# Editing a nanobody against a DUF7793 protein

The surface this nanobody covers spans several strands, their neighboring loops and a helix, with aromatic side chains set among charged ones. It belongs to a DUF7793 domain-containing protein from Aquaticitalea lipolytica, and the sequence here may be just one domain.

Target: MFFGIAIDFPFVTENVMTKQIQLDRVKFWRDNGVLFCKVQNSDNGQVIKKDNINDYIKAITTLSNGEYYPLLIDFRDVDNKDTISQVRLLANNTELKSVILSKSFVVNSAFMQFMLVVLHGIYDPIIPNKVFKNFESAFQYSVEINQIFNAHS

Starting nanobody: QVQLVETGGGLVQTGGSLRLSCKASGRTSSLDIMGWFRQAPGKERDFVAKIDISLRRTTYADSVKGRFTISRDNASNMVYLLMNNLKPEDTAVYYCAATEYFIYNALSVEDYDYWGQGTQVTVSS

Structure prediction before any mutation:
Amino acid sequence: MFFGIAIDFPFVTENVMTKQIQLDRVKFWRDNGVLFCKVQNSDNGQVIKKDNINDYIKAITTLSNGEYYPLLIDFRDVDNKDTISQVRLLANNTELKSVILSKSFVVNSAFMQFMLVVLHGIYDPIIPNKVFKNFESAFQYSVEINQIFNAHS
Amino acid sequence: QVQLVETGGGLVQTGGSLRLSCKASGRTSSLDIMGWFRQAPGKERDFVAKIDISLRRTTYADSVKGRFTISRDNASNMVYLLMNNLKPEDTAVYYCAATEYFIYNALSVEDYDYWGQGTQVTVSS
């Protein structure tokens, strides 16, 4: 029951032509079972705002192509004064939680890591929010999350 | 936005050594991977070596492992390829390449955003 499917067509969309999505000062891509988000600094303050998050969710769902992946969000280029509020917006967004397996935030110092984890309380027991001071640790964690959830897919 | 310039190519006898240099200029703070490819006459451009800046990891093609060493000087935005025990099959144009974003297996030409002009390496018998 089935026939019309097999022929359809070109198939070939398995290699999605969309490899990255740039939304102003934020870039998204997927690689090695991990969704990445790199945030560029802005002289005019916050890049990530409540009004923008729906567009980011659309980019994430496009890149996920029907699957669920951990999200690694790189804030290393963002000024410390602008980092905490943007991390908290993403960490607390309910709609974003529904489309990903975890959120790993990469920041530029142990001080910023401490500020987010201890003082600003972004911990989430259901969809983990974790803060890393180096990219390698965030990537290793994200790969582990992907392997746990997607190993049999 | 980023420019890459290779130097250090030339003619060398089998068993010899060369060190290639790649100078990155422009908006280099955004770079995440830097590497080397080579193109032998009549062949496609093939991966040689890379450095993942964010992972602090080096990766080599099997054909050069143990003979070639890639390194990076963070202060000067220089990447080097030290090529020891050169063979005639290493003869190629060597290209420096870079990306602005992380890709774990950046082994293909399509993964790289920026390219240098190339430098010729010729290994004589």

All structures and binding effects here are computed, not measured, and may be mistaken. Residues are numbered sequentially along each chain, without an antibody numbering scheme.

At the start, the binder's CDR2 loop meets the target's helix at Phe135, Glu136 and Phe139, while CDR3 lies along the strand bearing the target's Lys27, Trp29 and Asp31. In each round, a script edits the current lead, the best binder so far.

## Round 1: Tyr101Phe and Ile103Pro

When Tyr101Phe and Ile103Pro enter the starting design, predicted binding declines sharply. Tyr101 rests on the target's Lys27 and Trp29, and Ile103 grazes its Asp31, but the variant cannot be placed reliably. Proline may distort a loop whose backbone hydrogen-bonds to the target on either side of it.

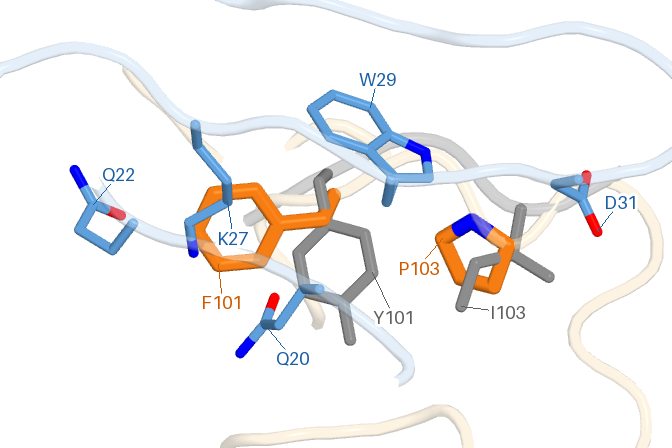
Tyr101Phe and Ile103Pro are overlaid on the earlier pose near Lys27, Trp29 and Asp31, with old side chains gray, new ones orange and target residues blue. The close-ups each come from a single predicted structure, whose polar contacts are dashed; a bond that most other predictions lack is treated as absent in the text.

## Round 2: Glu100Asp, Phe102Tyr and Asp113Glu

According to the prediction, the Glu100Asp, Phe102Tyr and Asp113Glu variant binds far worse than the current lead. Its position is uncertain. Glu100 only brushes the target's Lys38 and Asp113 has no lasting contact, whereas Phe102 nestles against the target's Phe36, Phe135 and Phe139. An added hydroxyl may suit that oily cluster poorly.

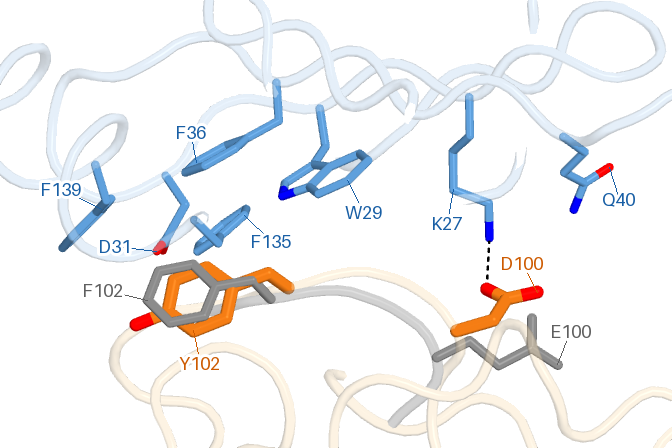
Phe102Tyr and Glu100Asp appear with the target's Lys27, Trp29, Phe36, Phe135 and Phe139.

## Round 3: Ser54Asp and Leu55Asn

It would seem that Ser54Asp and Leu55Asn leave predicted affinity much lower. Ser54 hydrogen-bonds to the target's Arg76 and touches its Phe135, while Leu55 covers the helix. No dependable pose emerges, perhaps because the more polar replacements make poor partners for the helix's aromatic rings.

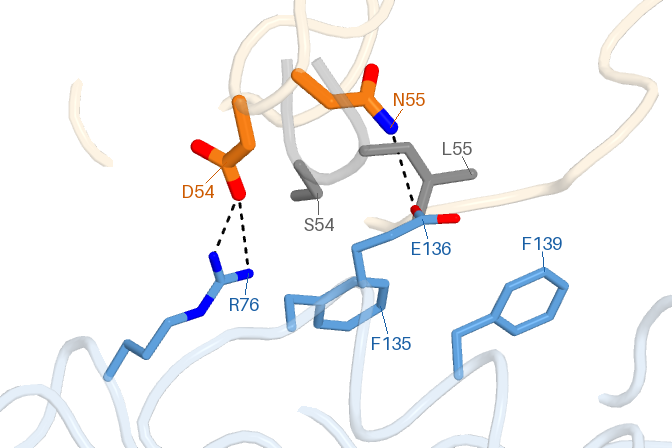
Ser54Asp and Leu55Asn are shown with the target's Arg76, Phe135, Glu136 and Phe139.

## Round 4: Ser30Asn and Ile103Thr

With Ser30Asn and Ile103Thr in the current lead, modelled binding declines. The original residues only skim the target's Lys38 and Asp31, respectively, and the variant's placement is unclear, so the contacts do not explain the loss.

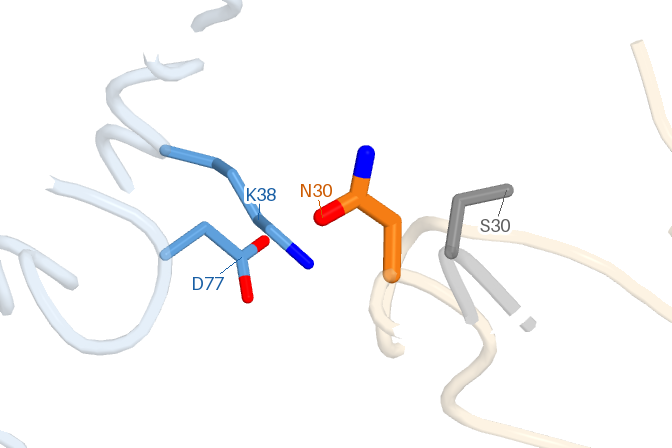
Ser30Asn is shown with the target's Lys38 and Asp77.

## Round 5: Ser54Gly and Tyr104Val

The Ser54Gly and Tyr104Val variant is predicted to bind far worse than the current lead. Tyr104 lies against the target's Asn32 and Phe139, with a backbone hydrogen bond to its Asp31. Both edits shrink side chains and could cost packing, though there is no trustworthy pose to check.

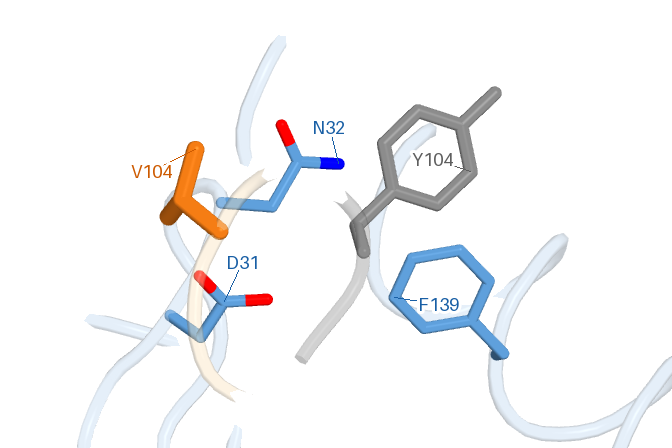
Tyr104Val is overlaid on the earlier pose beside the target's Asp31, Asn32 and Phe139.

## Round 6: Leu55Ile and Phe102Met

Leu55Ile and Phe102Met appear to leave computed affinity lower. Both original residues press on the target's Phe135 and Phe139, and the variant finds no convincing fit. Since the replacements are also hydrophobic, shape may matter here as well as greasiness.

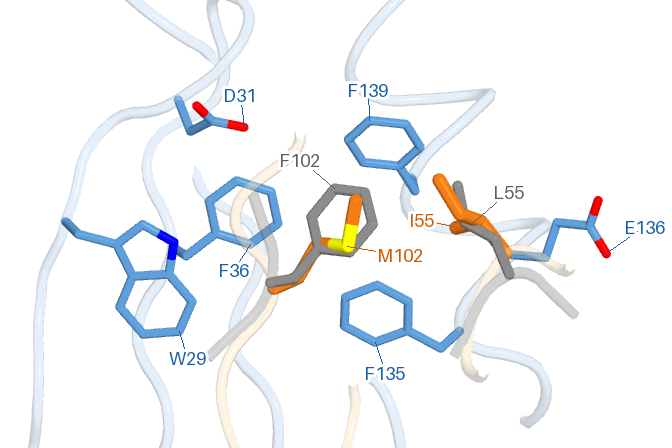
Phe102Met and Leu55Ile appear with the target's Trp29, Phe36, Phe135 and Phe139.

## Round 7: Glu100Asp and Tyr104Arg

When Glu100Asp and Tyr104Arg are introduced, predicted binding falls steeply. The new arrangement is unresolved. Aspartate shortens a side chain that scarcely reaches the target's Lys38, and arginine puts a flexible, charged group where a ring met the target's Phe139, plausibly a poor exchange.

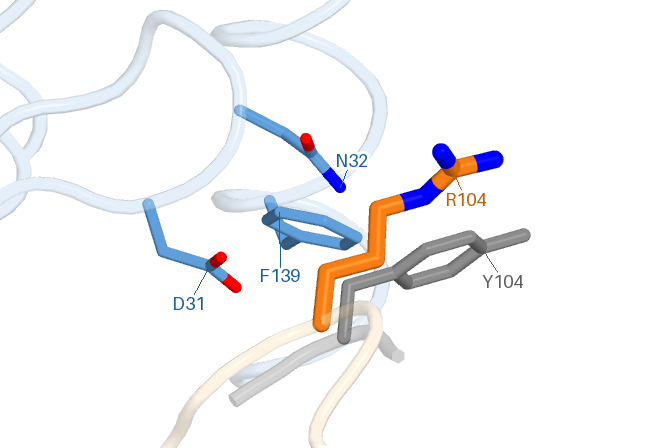
Tyr104Arg is shown with the target's Asp31, Asn32 and Phe139.

## Round 8: Tyr101Ile and Ile103Leu

According to the prediction, the Tyr101Ile and Ile103Leu variant binds far better than the current lead. Ile101 keeps tyrosine's packing on the target's Lys27 and Trp29, and Leu103 settles against its Asp31, which isoleucine only grazed. The binder's Glu100 also gains a salt bridge to the target's Lys27. The reshaped side chains may seat CDR3 more snugly along the strand. Both edits carry forward.

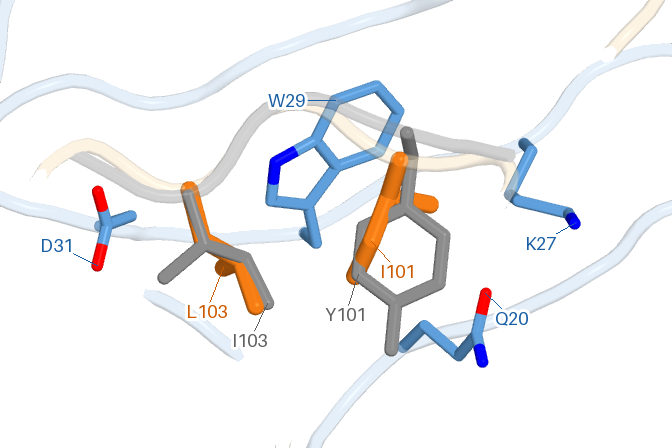
Tyr101Ile and Ile103Leu appear with the target's Gln20, Lys27, Trp29 and Asp31.

## Round 9: Ser54Arg and Leu55Lys

It would seem that Ser54Arg and Leu55Lys leave modelled affinity much lower. In the current lead, Ser54 bonds to the target's Arg76, and Leu55 contacts its Phe135 and Glu136. The variant has no reliable pose, but two long, positive side chains near that arginine could bring crowding and repulsion.

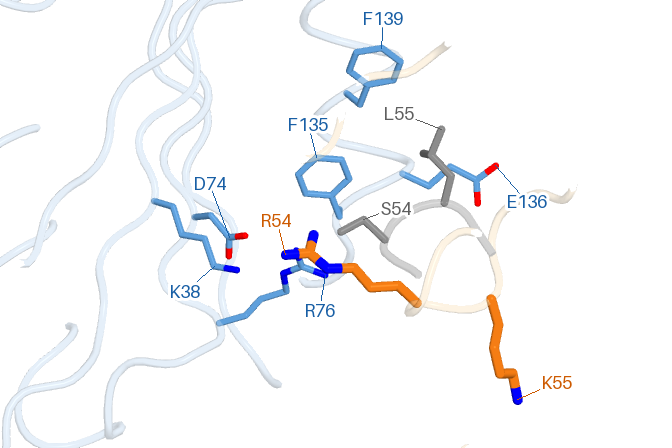
Ser54Arg and Leu55Lys are overlaid on the earlier pose near the target's Arg76, Phe135 and Glu136.

## Round 10: Ser54Tyr, Leu55Met and Tyr104Phe

Adding Ser54Tyr, Leu55Met and Tyr104Phe to the current lead sharply weakens predicted binding. All three positions normally touch the target's helix, but where they now sit is uncertain. The largest change, serine to tyrosine, may overfill the space beside the target's Phe135.

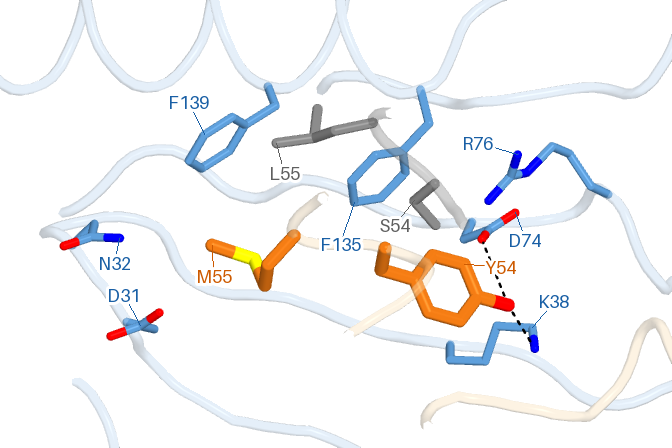
Ser54Tyr and Leu55Met are shown with the target's Arg76, Phe135 and Phe139.

## Round 11: Ser54Phe, Phe102Gly and Leu103Arg

The Ser54Phe, Phe102Gly and Leu103Arg variant is expected to bind far worse than the current lead. It cannot be positioned with confidence. Glycine removes the ring that met the target's phenylalanine cluster, a likely cost, though added bulk at 54 and a charge replacing Leu103 could also contribute.

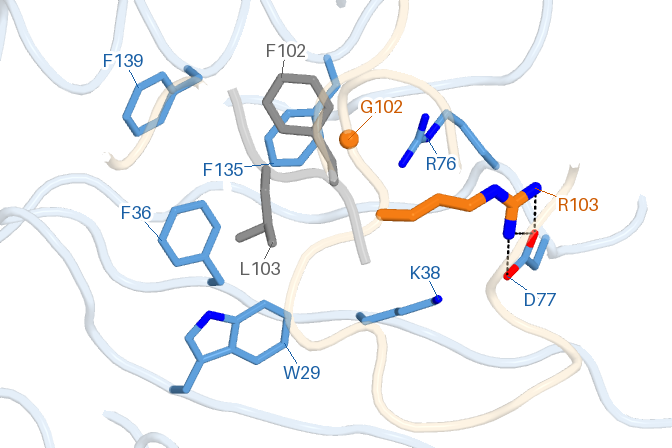
Phe102Gly and Leu103Arg appear with the target's Trp29, Phe36, Phe135 and Phe139.

## Round 12: Ser54Arg and Ile101Leu

Ser54Arg and Ile101Leu seem to leave predicted affinity far lower. Again no clear pose forms. Arginine may be unwelcome beside the target's Arg76, and leucine may fit its Lys27 and Trp29 differently from isoleucine; the two effects cannot be separated.

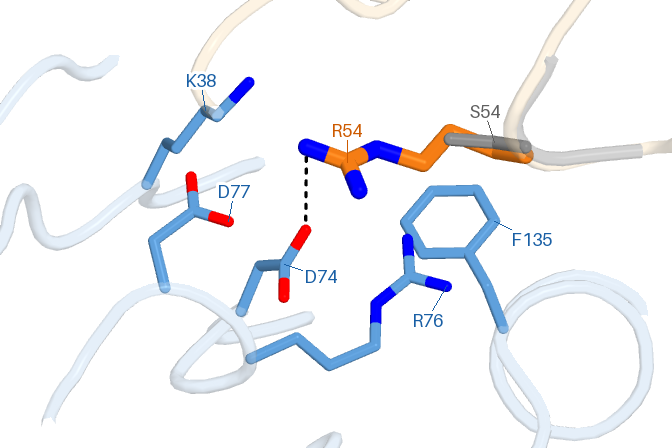
Ser54Arg is shown with the target's Lys38, Asp74, Arg76 and Phe135.

## Round 13: Ile101Thr and Tyr104Leu

When Ile101Thr and Tyr104Leu enter the current lead, computed binding declines. Thr101 stays on the target's Trp29 but trades packing on its Lys27 for a hydrogen bond, and Leu104 keeps tyrosine's contacts. The binder's Asp32 gains salt bridges to the target's Lys38 and Arg76, while nearing the like-charged Asp74. The new polar bonds may not repay the smaller nonpolar surface.

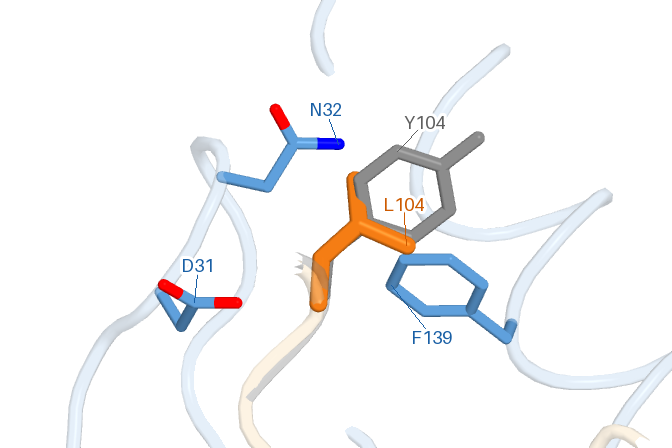
Tyr104Leu is shown with the target's Asp31, Asn32 and Phe139.

## Round 14: Ile101Trp and Tyr104Trp

According to the prediction, the Ile101Trp and Tyr104Trp variant binds far worse than the current lead. Trp101 keeps the target's Trp29 but swaps its Lys27 for Gln20. Trp104 retains the backbone bond and the contact with the target's Phe139 but loses its Asn32. Although the binder's Asp32 gains a salt bridge to the target's Lys38, the large rings may seat the loop badly.

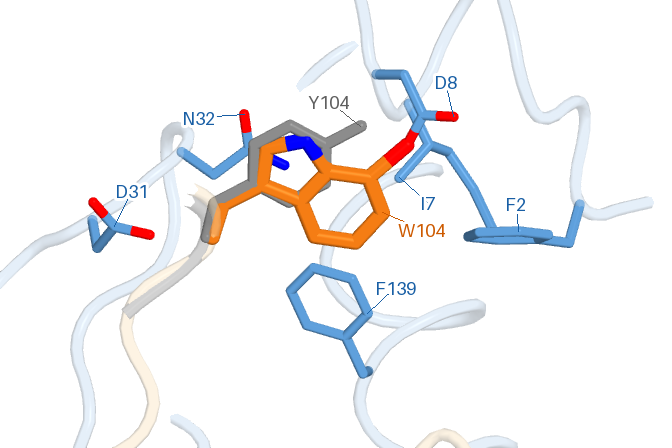
Tyr104Trp appears near the target's Asp31, Asn32 and Phe139, with the old binder overlaid on the new pose.

## Round 15: Ile101Tyr and Tyr104Arg

It would seem that Ile101Tyr and Tyr104Arg leave modelled affinity much lower. The variant's placement is doubtful. It undoes part of round 8 beside the target's Trp29 and again removes the ring against its Phe139, and either change could be responsible.

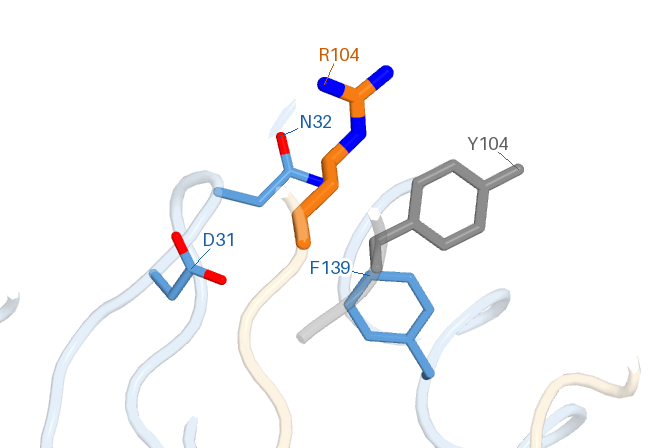
Tyr104Arg appears with the target's Asp31, Asn32 and Phe139.

## Round 16: Ser54Pro, Glu100Tyr and Leu107Val

When Ser54Pro, Glu100Tyr and Leu107Val are introduced, predicted binding improves. Pro54 gives up the hydrogen bond to the target's Arg76 but stays on its Phe135. Tyr100 replaces a salt bridge with hydrogen bonds to the target's Gln22 and Lys27, packing on Lys27 and Lys38, and a backbone bond to Lys38. Its ring plausibly suits the lysines' long carbon chains. Position 107 still has no stable contact.

The binder's Asp32 also bridges to the target's Lys38 and Arg76, close to Asp74, though the same contacts accompanied a predicted loss in round 13. All three edits carry forward.

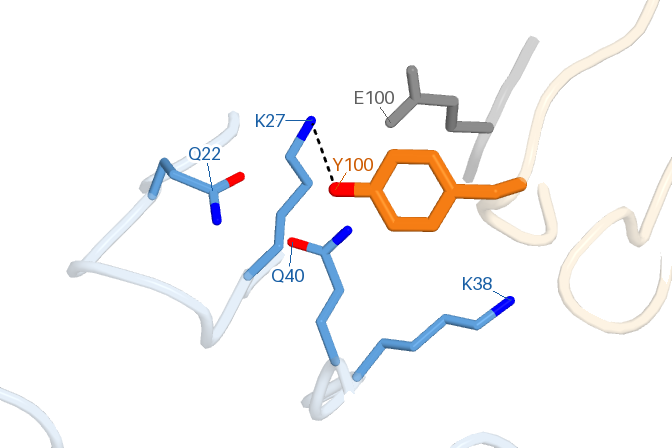
Glu100Tyr is shown with the target's Gln22, Lys27, Lys38 and Gln40.

## Round 17: Ile101Ser and Glu110Arg

The Ile101Ser and Glu110Arg variant is predicted to bind worse than the current lead. Ser101 keeps the target's Trp29 and hydrogen-bonds to its Lys27, but loses isoleucine's contact with its Gln20. Arg110 newly reaches the target's Met17, while the binder's Tyr100 stops packing on Lys27. As with threonine, a small polar residue at 101 may sacrifice useful packing.

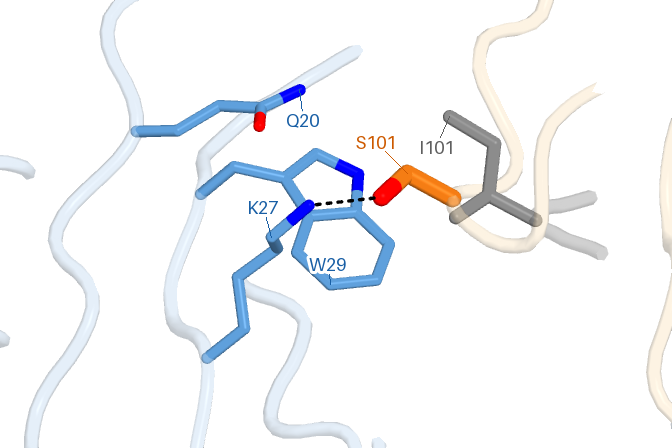
Ile101Ser is shown with the target's Gln20, Lys27 and Trp29.

## Round 18: Thr99Leu and Asp111Glu

Thr99Leu and Asp111Glu appear to leave predicted affinity higher. Position 99 has no steady contact before or after, the longer Glu111 just brushes the target's Val16 and Thr18, and the binder's Tyr100 loses its packing on the target's Lys27. These contacts do not account for the gain. Both edits are kept.

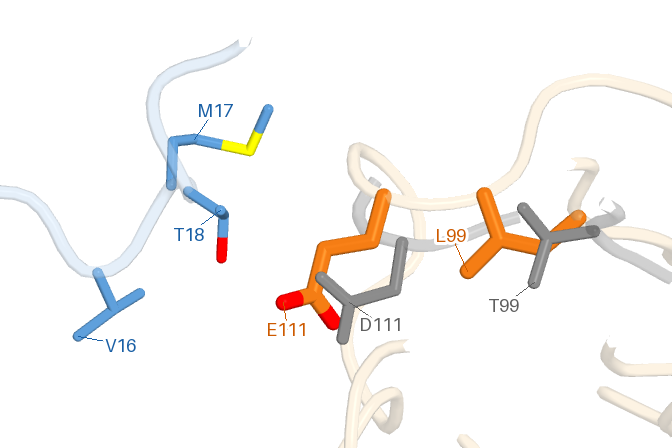
Asp111Glu and Thr99Leu appear with the target's Val16, Met17 and Thr18.

## The resulting design

The best design overall carries Ser54Pro, Thr99Leu, Glu100Tyr, Tyr101Ile, Ile103Leu, Leu107Val and Asp111Glu. It is predicted to bind far better than the start, with a confidently modelled interface.

Final nanobody: QVQLVETGGGLVQTGGSLRLSCKASGRTSSLDIMGWFRQAPGKERDFVAKIDIPLRRTTYADSVKGRFTISRDNASNMVYLLMNNLKPEDTAVYYCAALYIFLYNAVSVEEYDYWGQGTQVTVSS

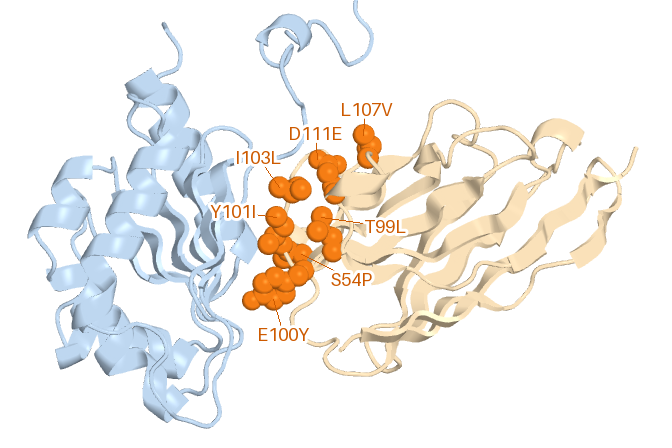
The whole final complex shows the target in pale blue, the binder in pale orange and side chains that differ from the start as orange spheres.

## What this target wants

Every round changed several residues, so preferences at single positions remain inferences.

The predictions favor an interface carried by binder positions 100 to 104, with backbone hydrogen bonds to the target's Lys38, Trp29 and Asp31. They favor Tyr100 against the target's Lys38, branched, nonpolar Ile101 on its Trp29, Phe102 in its phenylalanine cluster, Leu103 against its Thr18 and Asp31, and Tyr104 on its Asn32 and Phe139.

At the target's helix, they favor compact Pro54 and hydrophobic Leu55, with the binder's Arg56 pairing with the target's Glu136. In CDR1, the binder's Arg27 pairs with the target's Asp77, and its Asp32 with the target's Lys38 and Arg76.

The predictions argue against bulky or charged residues at 54, aromatic or small polar ones at 101, and replacing Leu55, Phe102 or Tyr104, since even similar substitutes appeared only in variants expected to bind worse. Here they favor a close, well-shaped fit over simply adding hydrogen bonds or salt bridges.